Mutations in a nanobody designed against an HPt domain-containing protein

The starting design is a nanobody (VHH) of 118 residues whose position on its target cannot be predicted with confidence. The target is an HPt domain-containing protein from Glaciimonas sp. PCH181, and the sequence used may represent a single domain. All structures and outcomes described here are computed, and none rests on a binding measurement.

Target sequence: MGAKTMMENAEENTGPDAELALLIQALGRDYADKLPAKFAQMFAALQNVRDNLDNALKRKEAVSELFHLLHSLSGSAGSFGFNTLGAQARQLEHKMTATMAADVWSESALTELRVGLSELEAHLPVMTIANPQQQDA

Starting nanobody: QVQLVQSGGGLVQAGGSLRLSCAASVRISSLYLIGWYRQAPGKQRELVADIGGDGDIYYADSGKGRFTISRDNAKNTVYLQMNRLKPEDTAVYYCHALLPSTPFSSAWGQGTQVTVSS

Here is the predicted structure of the unmutated complex.
């Protein structure tokens, strides 16, 4: 009876729209599972900027890595159902572009970026994300 | 190296309009972003607006609702339409592009003076 009930639920969920919805949920869960590692990479890159303030080449390389990661987040999160995360990441990306244009990496600029990254991470969906269409569910 | 050549600007009465242009030596779509900064005498340079290679647009609060950034990819040119100008908009306006090289690098236009008389 348990196997028939599980088959019955699977059959009820096998319509084209239901199959698409399950695929989307799986893709969103997989994306969300990778976000903590992506944030760790962004924090490490920000630390490399701070550690290399007197080495323009290494500083610019660390800035490029941080910006690439942040840009990737801002461009992809909405496609996986995390529109709020994506929009917030876009806001932080623009603050970073102004700092990059000025090429002035003061302590206040670095702190603002670190706080911005921390605020983004604090609002990450918990591991209990059930549906990629739900932001911060 | 990317070159940015600016045109437009000048003297205008408050309430008037000006259009700035910035022609790039490369396709706009090959840039990470392109837009404008401005610097008033005695003030720090500040972002006004930019547009990404993908077309995404950002406006700083100072010109939001009065300024419009646009691009013409066929001419490799980006425009800043400035309406309802105020004396506070008086500044040198600089075109800026962020290139997707590794590491990222900036290109700047030569600057153009905008003066808004009261």
């Amino acid at each position: 009876m348990g196997a028939k009930t599980m088959m019955e639920n699977a059959e009820e969920n096998t319509g084209p729209d239901a199959e698409l919805a399950l695929l989307i949920q799986a893709l969103g869960r997989d994306y969300a599972d990778k976000l903590p590692a992506k944030f760790a990479q962004m924090f490490a890159a920000l630390q490399n900027v701070r550690d290399n303030l007197d080495n323009a080449l290494k500083r610019k390389e660390a800035v490029s890595e941080l910006f690439h990661l942040l840009h990737s987040l801002s461009g992809s999160a909405g496609s996986f159902g995390f529109n709020t995360l994506g929009a917030q990441a876009r806001q932080l990306e623009h603050k970073m572009t102004a700092t990059m244009a000025a090429d002035v990496w003061s302590e206040s600029a670095l702190t603002e970026l670190r706080v911005g990254l921390s605020e983004l991470e604090a609002h990450l969906p918990v591991m209990t994300i059930a549906n990629p269409q739900q932001q911060d569910a | 190296q990317v070159q940015l050549v600016q045109s437009g600007g000048g003297l205008v009465q408050a309430g008037g309009s000006l259009r700035l242009s910035c022609a790039a030596s490369v396709r706009i779509s090959s840039l990470y972003l392109i837009g404008w900064y401005r610097q008033a005498p005695g003030k720090q340079r500040e972002l006004v607006a930019d547009i990404g290679g993908d077309g995404d647009i950002y406006y700083a609060d100072s010109g939001k609702g009065r300024f419009t950034i646009s691009r013409d990819n066929a001419k490799n040119t980006v425009y800043l339409q400035m309406n309802r100008l105020k004396p506070e908009d008086t500044a040198v306006y600089y075109c800026h592009a962020l290139l997707p090289s590794t590491p990222f690098s900036s290109a700047w236009g030569q600057g153009t003076q905008v003066t808004v008389s009261s």

Residues are numbered sequentially along each chain, without an antibody numbering scheme. Each variant is made from, and compared with, the best design so far, called the incumbent.

The first variant, Y58D + L98P, ranks worse than the starting design. It replaces an aromatic residue in the binder's CDR2 with an acid, and a leucine in CDR3 with proline, which restricts the backbone. Neither design is reliably placed on the target, so contacts cannot explain the difference. The starting design remains the incumbent.

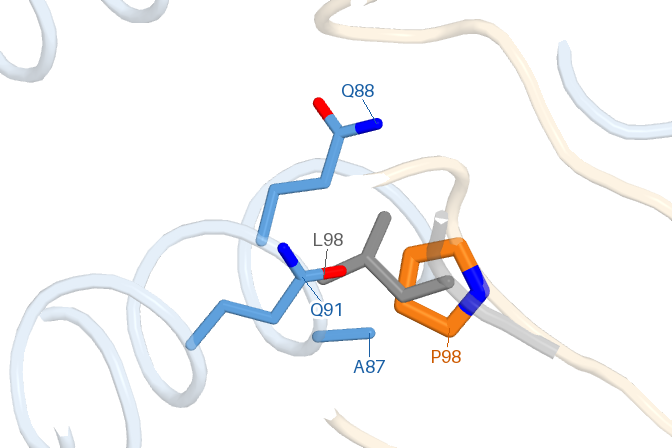
L98P near target Ala87, Gln88 and Gln91, with the old binder laid onto the new pose; close-ups show the old side chain in gray, the new one in orange and target residues in blue. Here and below, any dashes link polar atoms that lie close in one sampled model; only those that persist from model to model count as bonds in the text.

L33R, in CDR1, is predicted to bind better. The nanobody now has a defined position, in which its Arg33 lies close to target Arg90. Neighbouring positive charges would ordinarily repel, so this contact does not account for the gain over leucine. L33R is carried forward.

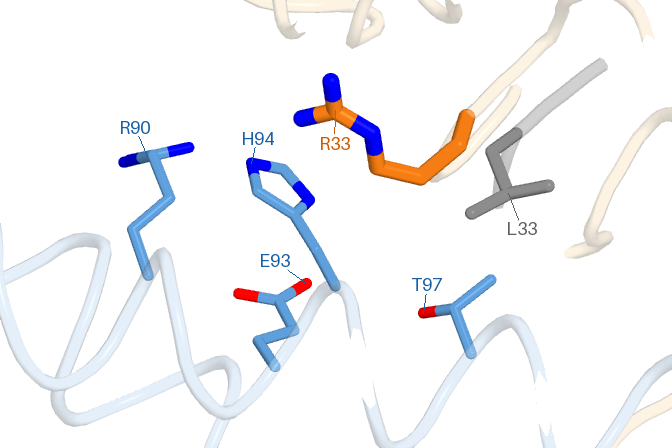
L33R with target Arg90, Glu93, His94 and Thr97.

With T102D + F104Y, both in CDR3, computed binding goes down sharply. In the incumbent, Thr102 only grazes target His68, while Phe104 rests against target Val63 and Met100 and hydrogen bonds through its backbone to Ser64. The variant cannot be placed reliably. A hydroxyl may be unwelcome on that nonpolar patch, or the new charge may disturb the loop; the effects are not separated.

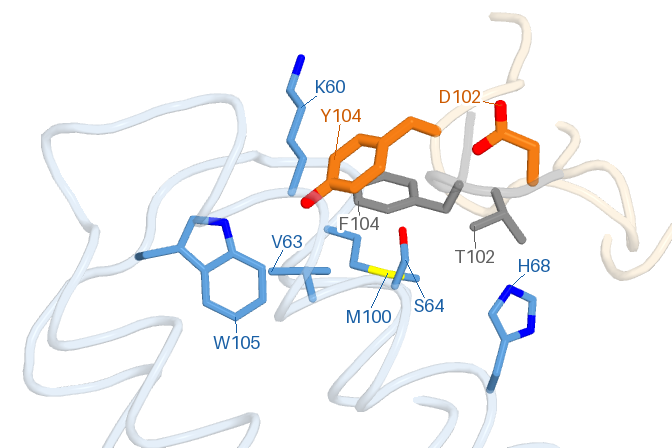
T102D + F104Y with target Lys60, Val63, Ser64, His68, Met100 and Trp105.

F104G on its own ranks far worse. Glycine removes the ring that lies against target Val63 and Met100, and the binding position becomes uncertain. This single mutation suggests that the ring is a hydrophobic anchor, although the added flexibility of glycine in CDR3 could also contribute.

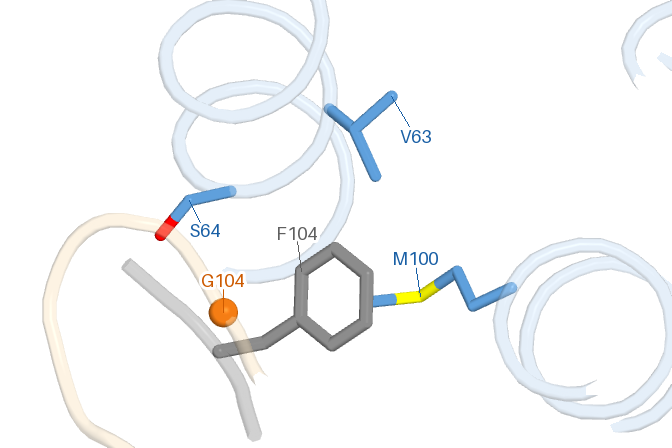
F104G with target Val63, Ser64 and Met100.

The variant Y58S + P103R is predicted to bind much worse. Beforehand, binder Tyr58 leans on target His94 and binder Pro103 on target Lys60; afterwards, there is no dependable arrangement to inspect. Serine offers less surface than tyrosine, while arginine relaxes the loop and brings positive charge toward a lysine. Either mutation could be responsible.

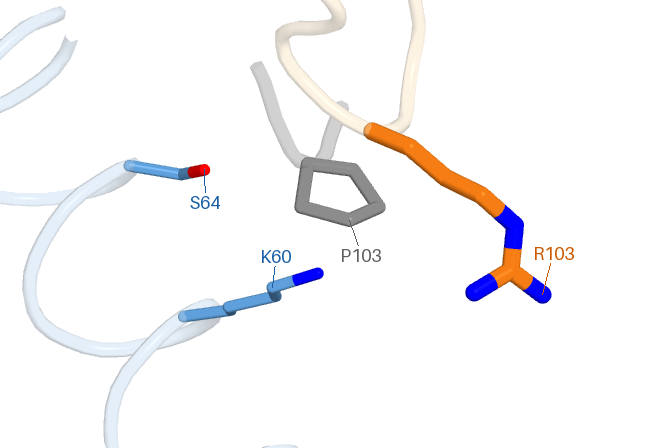
P103R beside target Lys60 and Ser64, with the variant laid onto the earlier design's pose.

R33D + D56P ranks far below the incumbent. Asp56, in the binder's CDR2, lies against target Arg90 and forms a salt bridge with it, which proline cannot do. The variant also reverses the charge at binder position 33, and its placement is unresolved. Losing the arginine that helped earlier is a plausible cause, but the pair does not isolate it.

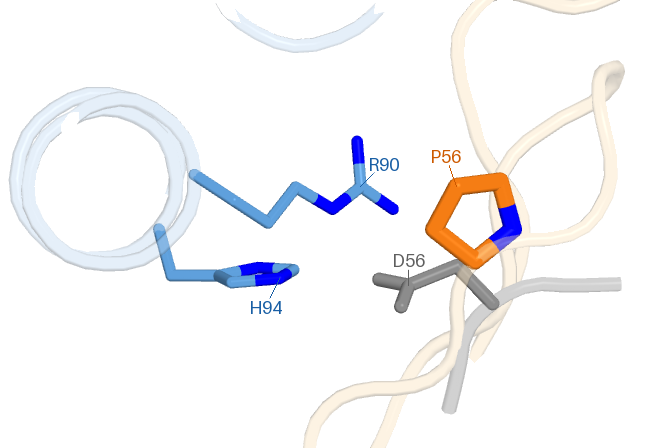
D56P with target Arg90 and His94.

I34V leaves computed binding about the same. Neither isoleucine nor the smaller valine makes a lasting target contact from this CDR1 position, which may be why the conservative exchange is tolerated. Elsewhere, binder Pro103 gains contact with target Glu61, to no evident benefit. The mutation is not kept.

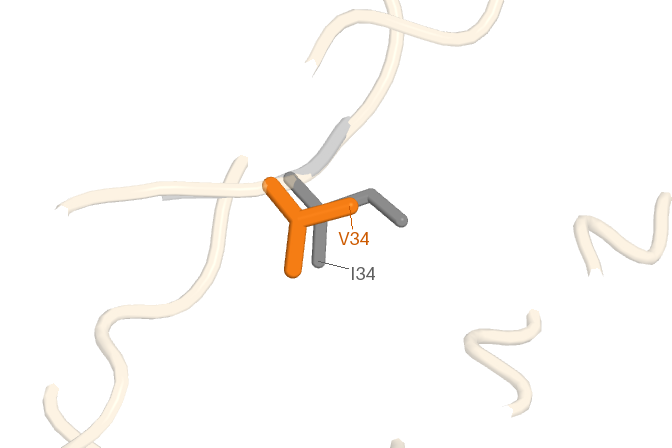
I34V, with no target residue close enough to be drawn.

For D56G + H96Y, computed binding goes down by a large margin. Glycine gives up the salt bridge from binder Asp56 to target Arg90, and tyrosine puts a larger ring where His96, in CDR3, meets target Ala101. With no trustworthy model of the new complex, lost charge pairing, a looser CDR2 and crowding near the alanine all remain possible explanations.

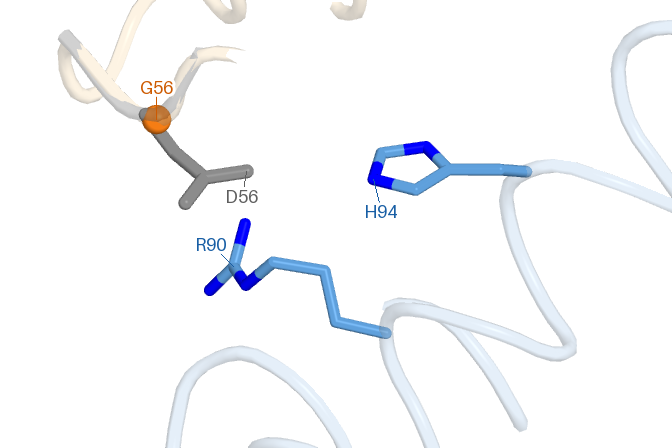
D56G beside target Arg90 and His94, with the variant laid onto the earlier design's pose.

S106N, in CDR3, ranks far better. The binder's serine has no consistent contact with the target, whereas asparagine hydrogen bonds to the backbone of target Met100. Its longer side chain probably brings an amide within reach of a main-chain group near the end of the helix, where carbonyls often lack a helical partner. The incumbent now carries L33R + S106N.

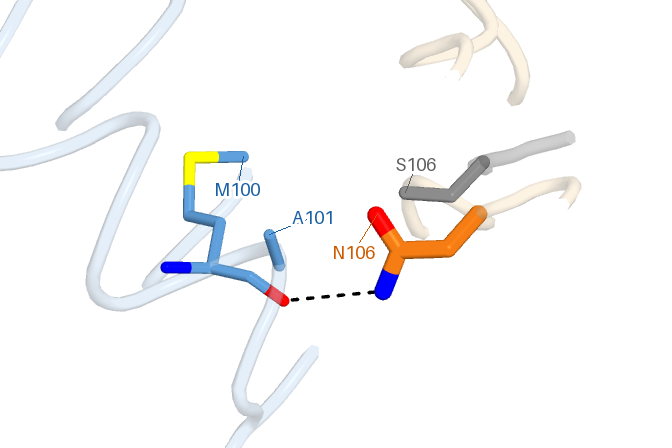
S106N with target Met100 and Ala101.

L98V is predicted to bind far worse. Leu98, in the binder's CDR3, sits against target Phe67 and Met100, while valine only brushes Thr97 and Met100. Both side chains are hydrophobic, but valine is shorter and branches closer to the backbone. The position therefore appears to need enough reach to meet the target's nonpolar surface closely.

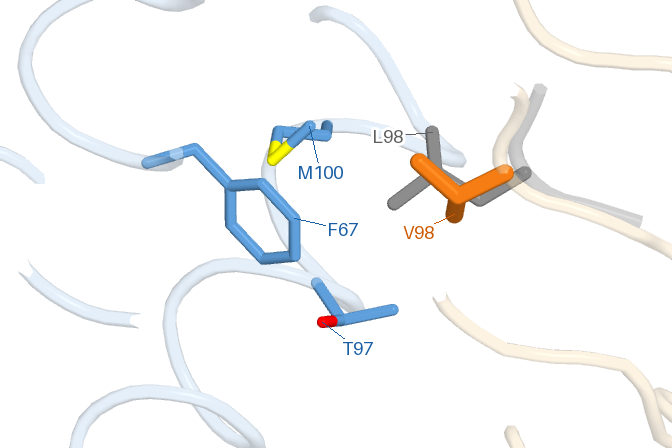
L98V with target Phe67, Thr97 and Met100.

Computed binding goes down steeply with H96E. The binder's histidine fits against target Ala101, which glutamate scarcely reaches. The nanobody also shifts, and its Asn106 loses the hydrogen bond to the backbone of target Met100. A carboxylate is probably a poor partner for the small nonpolar alanine, and the disturbance seems to spread to neighbouring contacts.

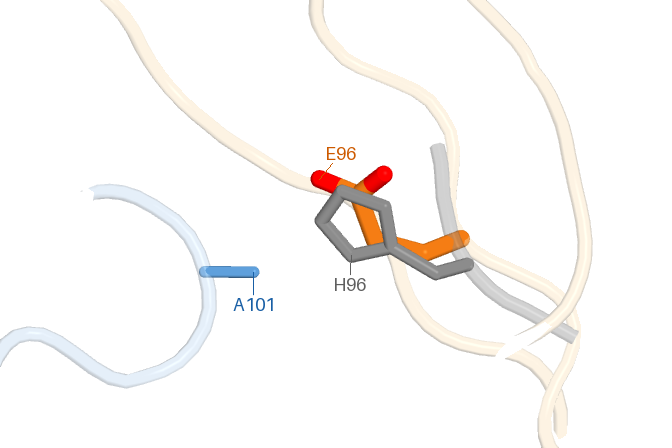
H96E with target Ala101.

The variant Y58N + F104W is predicted to bind better. Binder Asn58 keeps the contact that tyrosine makes with target His94 and adds a hydrogen bond to it. Like phenylalanine, binder Trp104 lies against target Lys60, Val63 and Met100, but it also covers target Ser64 and Trp105. Its backbone hydrogen bonds to Lys60 in place of Ser64, and it makes a hydrogen bond to the main chain of Lys60.

Nearby, binder Pro103 gains contact with target Ser64 and binder Asn106 bonds to the backbone of target Ala101, while binder Leu98 loses touch with target Phe67. The broader indole ring and the new polar pairing at His94 are both plausible benefits, and neither can be credited alone. Both mutations join the incumbent.

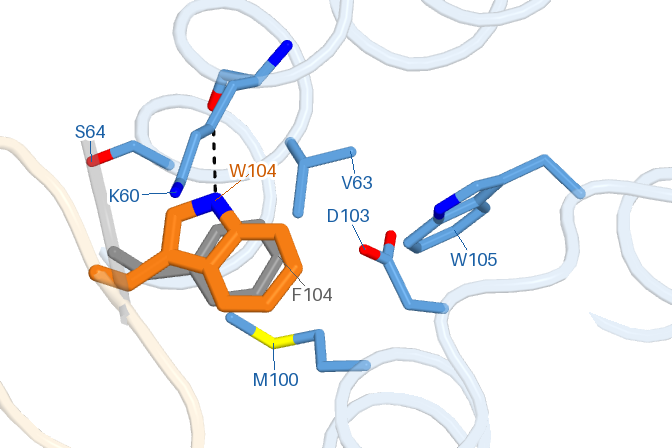
F104W with target Lys60, Val63, Ser64, Met100, Asp103 and Trp105.

N58S + S105Q ranks worse. Serine at binder position 58 still meets target His94 but no longer hydrogen bonds to it, and binder Pro103 loses its contact with target Ser64. At binder position 105, glutamine skims target Lys60 just as serine does. The contacts point toward the shorter side chain at 58, though an effect of glutamine on CDR3 cannot be excluded.

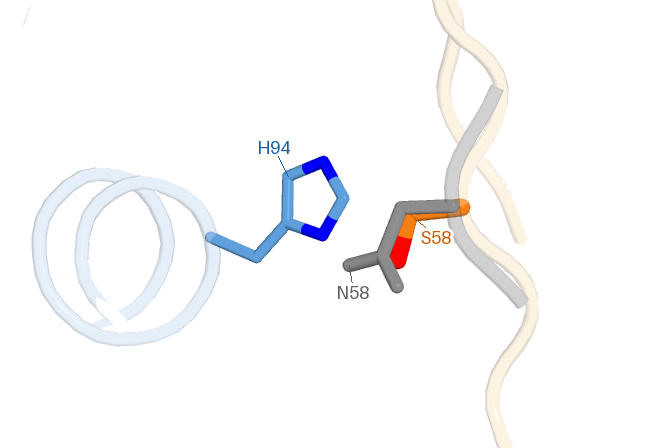
N58S with target His94.

With W104K, the nanobody is predicted to bind much worse. The binder's tryptophan spans a patch running from target Lys60 and Val63 to Met100 and Trp105, and with lysine the complex has no well-defined arrangement. A flexible, charged chain is presumably a poor substitute for a flat ring here, especially beside target Lys60. The result agrees with F104G.

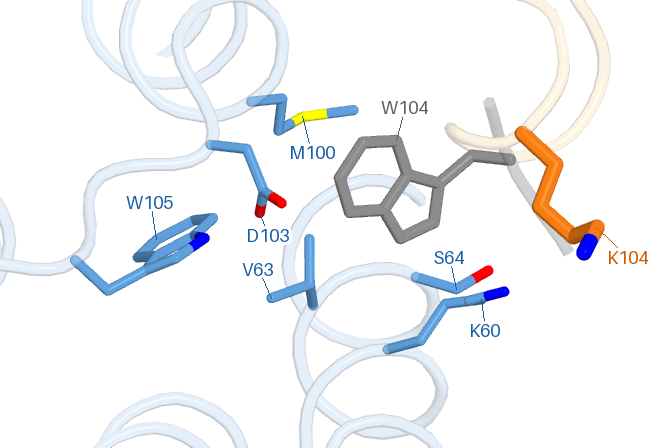
W104K with target Lys60, Val63, Ser64, Met100, Asp103 and Trp105.

D56P + P103F ranks about level with the incumbent. Binder Pro56 stays against target Arg90 but lacks the aspartate's salt bridge to it and hydrogen bond to target His94. Binder Phe103 retains the contacts with target Lys60 and Ser64 and extends to Leu57 and Glu61. In addition, binder Asp54 hydrogen bonds to target His71, and binder Trp104 reaches target Asp103.

Gains may offset losses, or both mutations may matter little. Asp56 is evidently replaceable in this setting, which casts some suspicion on R33D in the earlier pairing with D56P. The incumbent is retained.

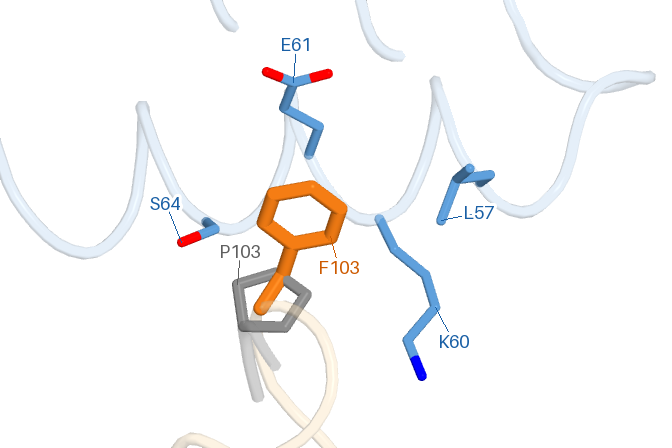
P103F with target Leu57, Lys60, Glu61 and Ser64.

For Y32L + N106F, computed binding goes down greatly. Tyr32, in the binder's CDR1, contacts target Phe67 and His68 and hydrogen bonds to the histidine; leucine keeps only Phe67. Binder Phe106 lies against target Met100 and Ala101 but cannot reproduce the asparagine's hydrogen bonds to their backbone.

Binder His96 also parts from target Ala101, binder Pro103 leaves target Ser64, and binder Trp104 loses its bond to the backbone of target Lys60. Nonpolar contact seems unable to replace the lost polar interactions, although the cost cannot be divided between the mutations.

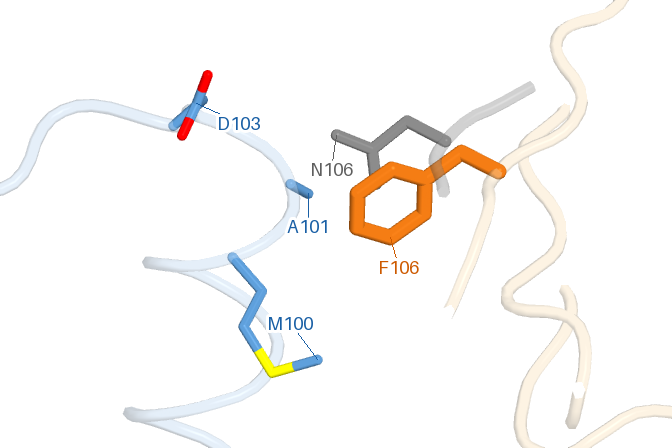
N106F with target Met100, Ala101 and Asp103.

The best design overall carries L33R + Y58N + F104W + S106N. It ranks far better than the starting design, and its interface, on a mostly helical face of the target, is predicted with confidence.

Final nanobody: QVQLVQSGGGLVQAGGSLRLSCAASVRISSLYRIGWYRQAPGKQRELVADIGGDGDINYADSGKGRFTISRDNAKNTVYLQMNRLKPEDTAVYYCHALLPSTPWSNAWGQGTQVTVSS

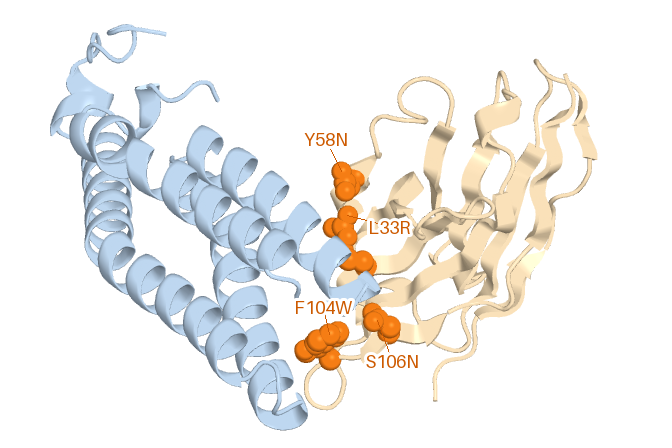
The whole final complex, with the target in pale blue, the binder in pale orange and side chains that differ from the start as orange spheres.

Against this target, the predictions favor a CDR3 that combines close hydrophobic fit with hydrogen bonds to the target backbone. Binder position 104 suits a large aromatic residue over target Val63 and Met100, with tryptophan in the best design. Position 106 suits asparagine, which bonds to the main chain of target Met100 and Ala101. Leucine at 98 reaches target Thr97 and Met100, and histidine at 96 meets target Ala101, as do the untested framework residues Tyr37 and Trp108.

In the other loops, the favored design has Tyr32 against target Phe67 and His68, and Asn58 hydrogen bonded to target His94. Binder Arg33 ends up against target Thr97, although the reason for its benefit remains unclear. Binder Asp56 pairs with target Arg90, but can give way to proline when P103F accompanies it.

The predictions argue against glycine or lysine at binder position 104, a shortening to valine at 98, and glutamate at 96. Less directly, because the evidence comes from paired mutations, they also discourage giving up the hydrogen bonds made from positions 32, 58 and 106.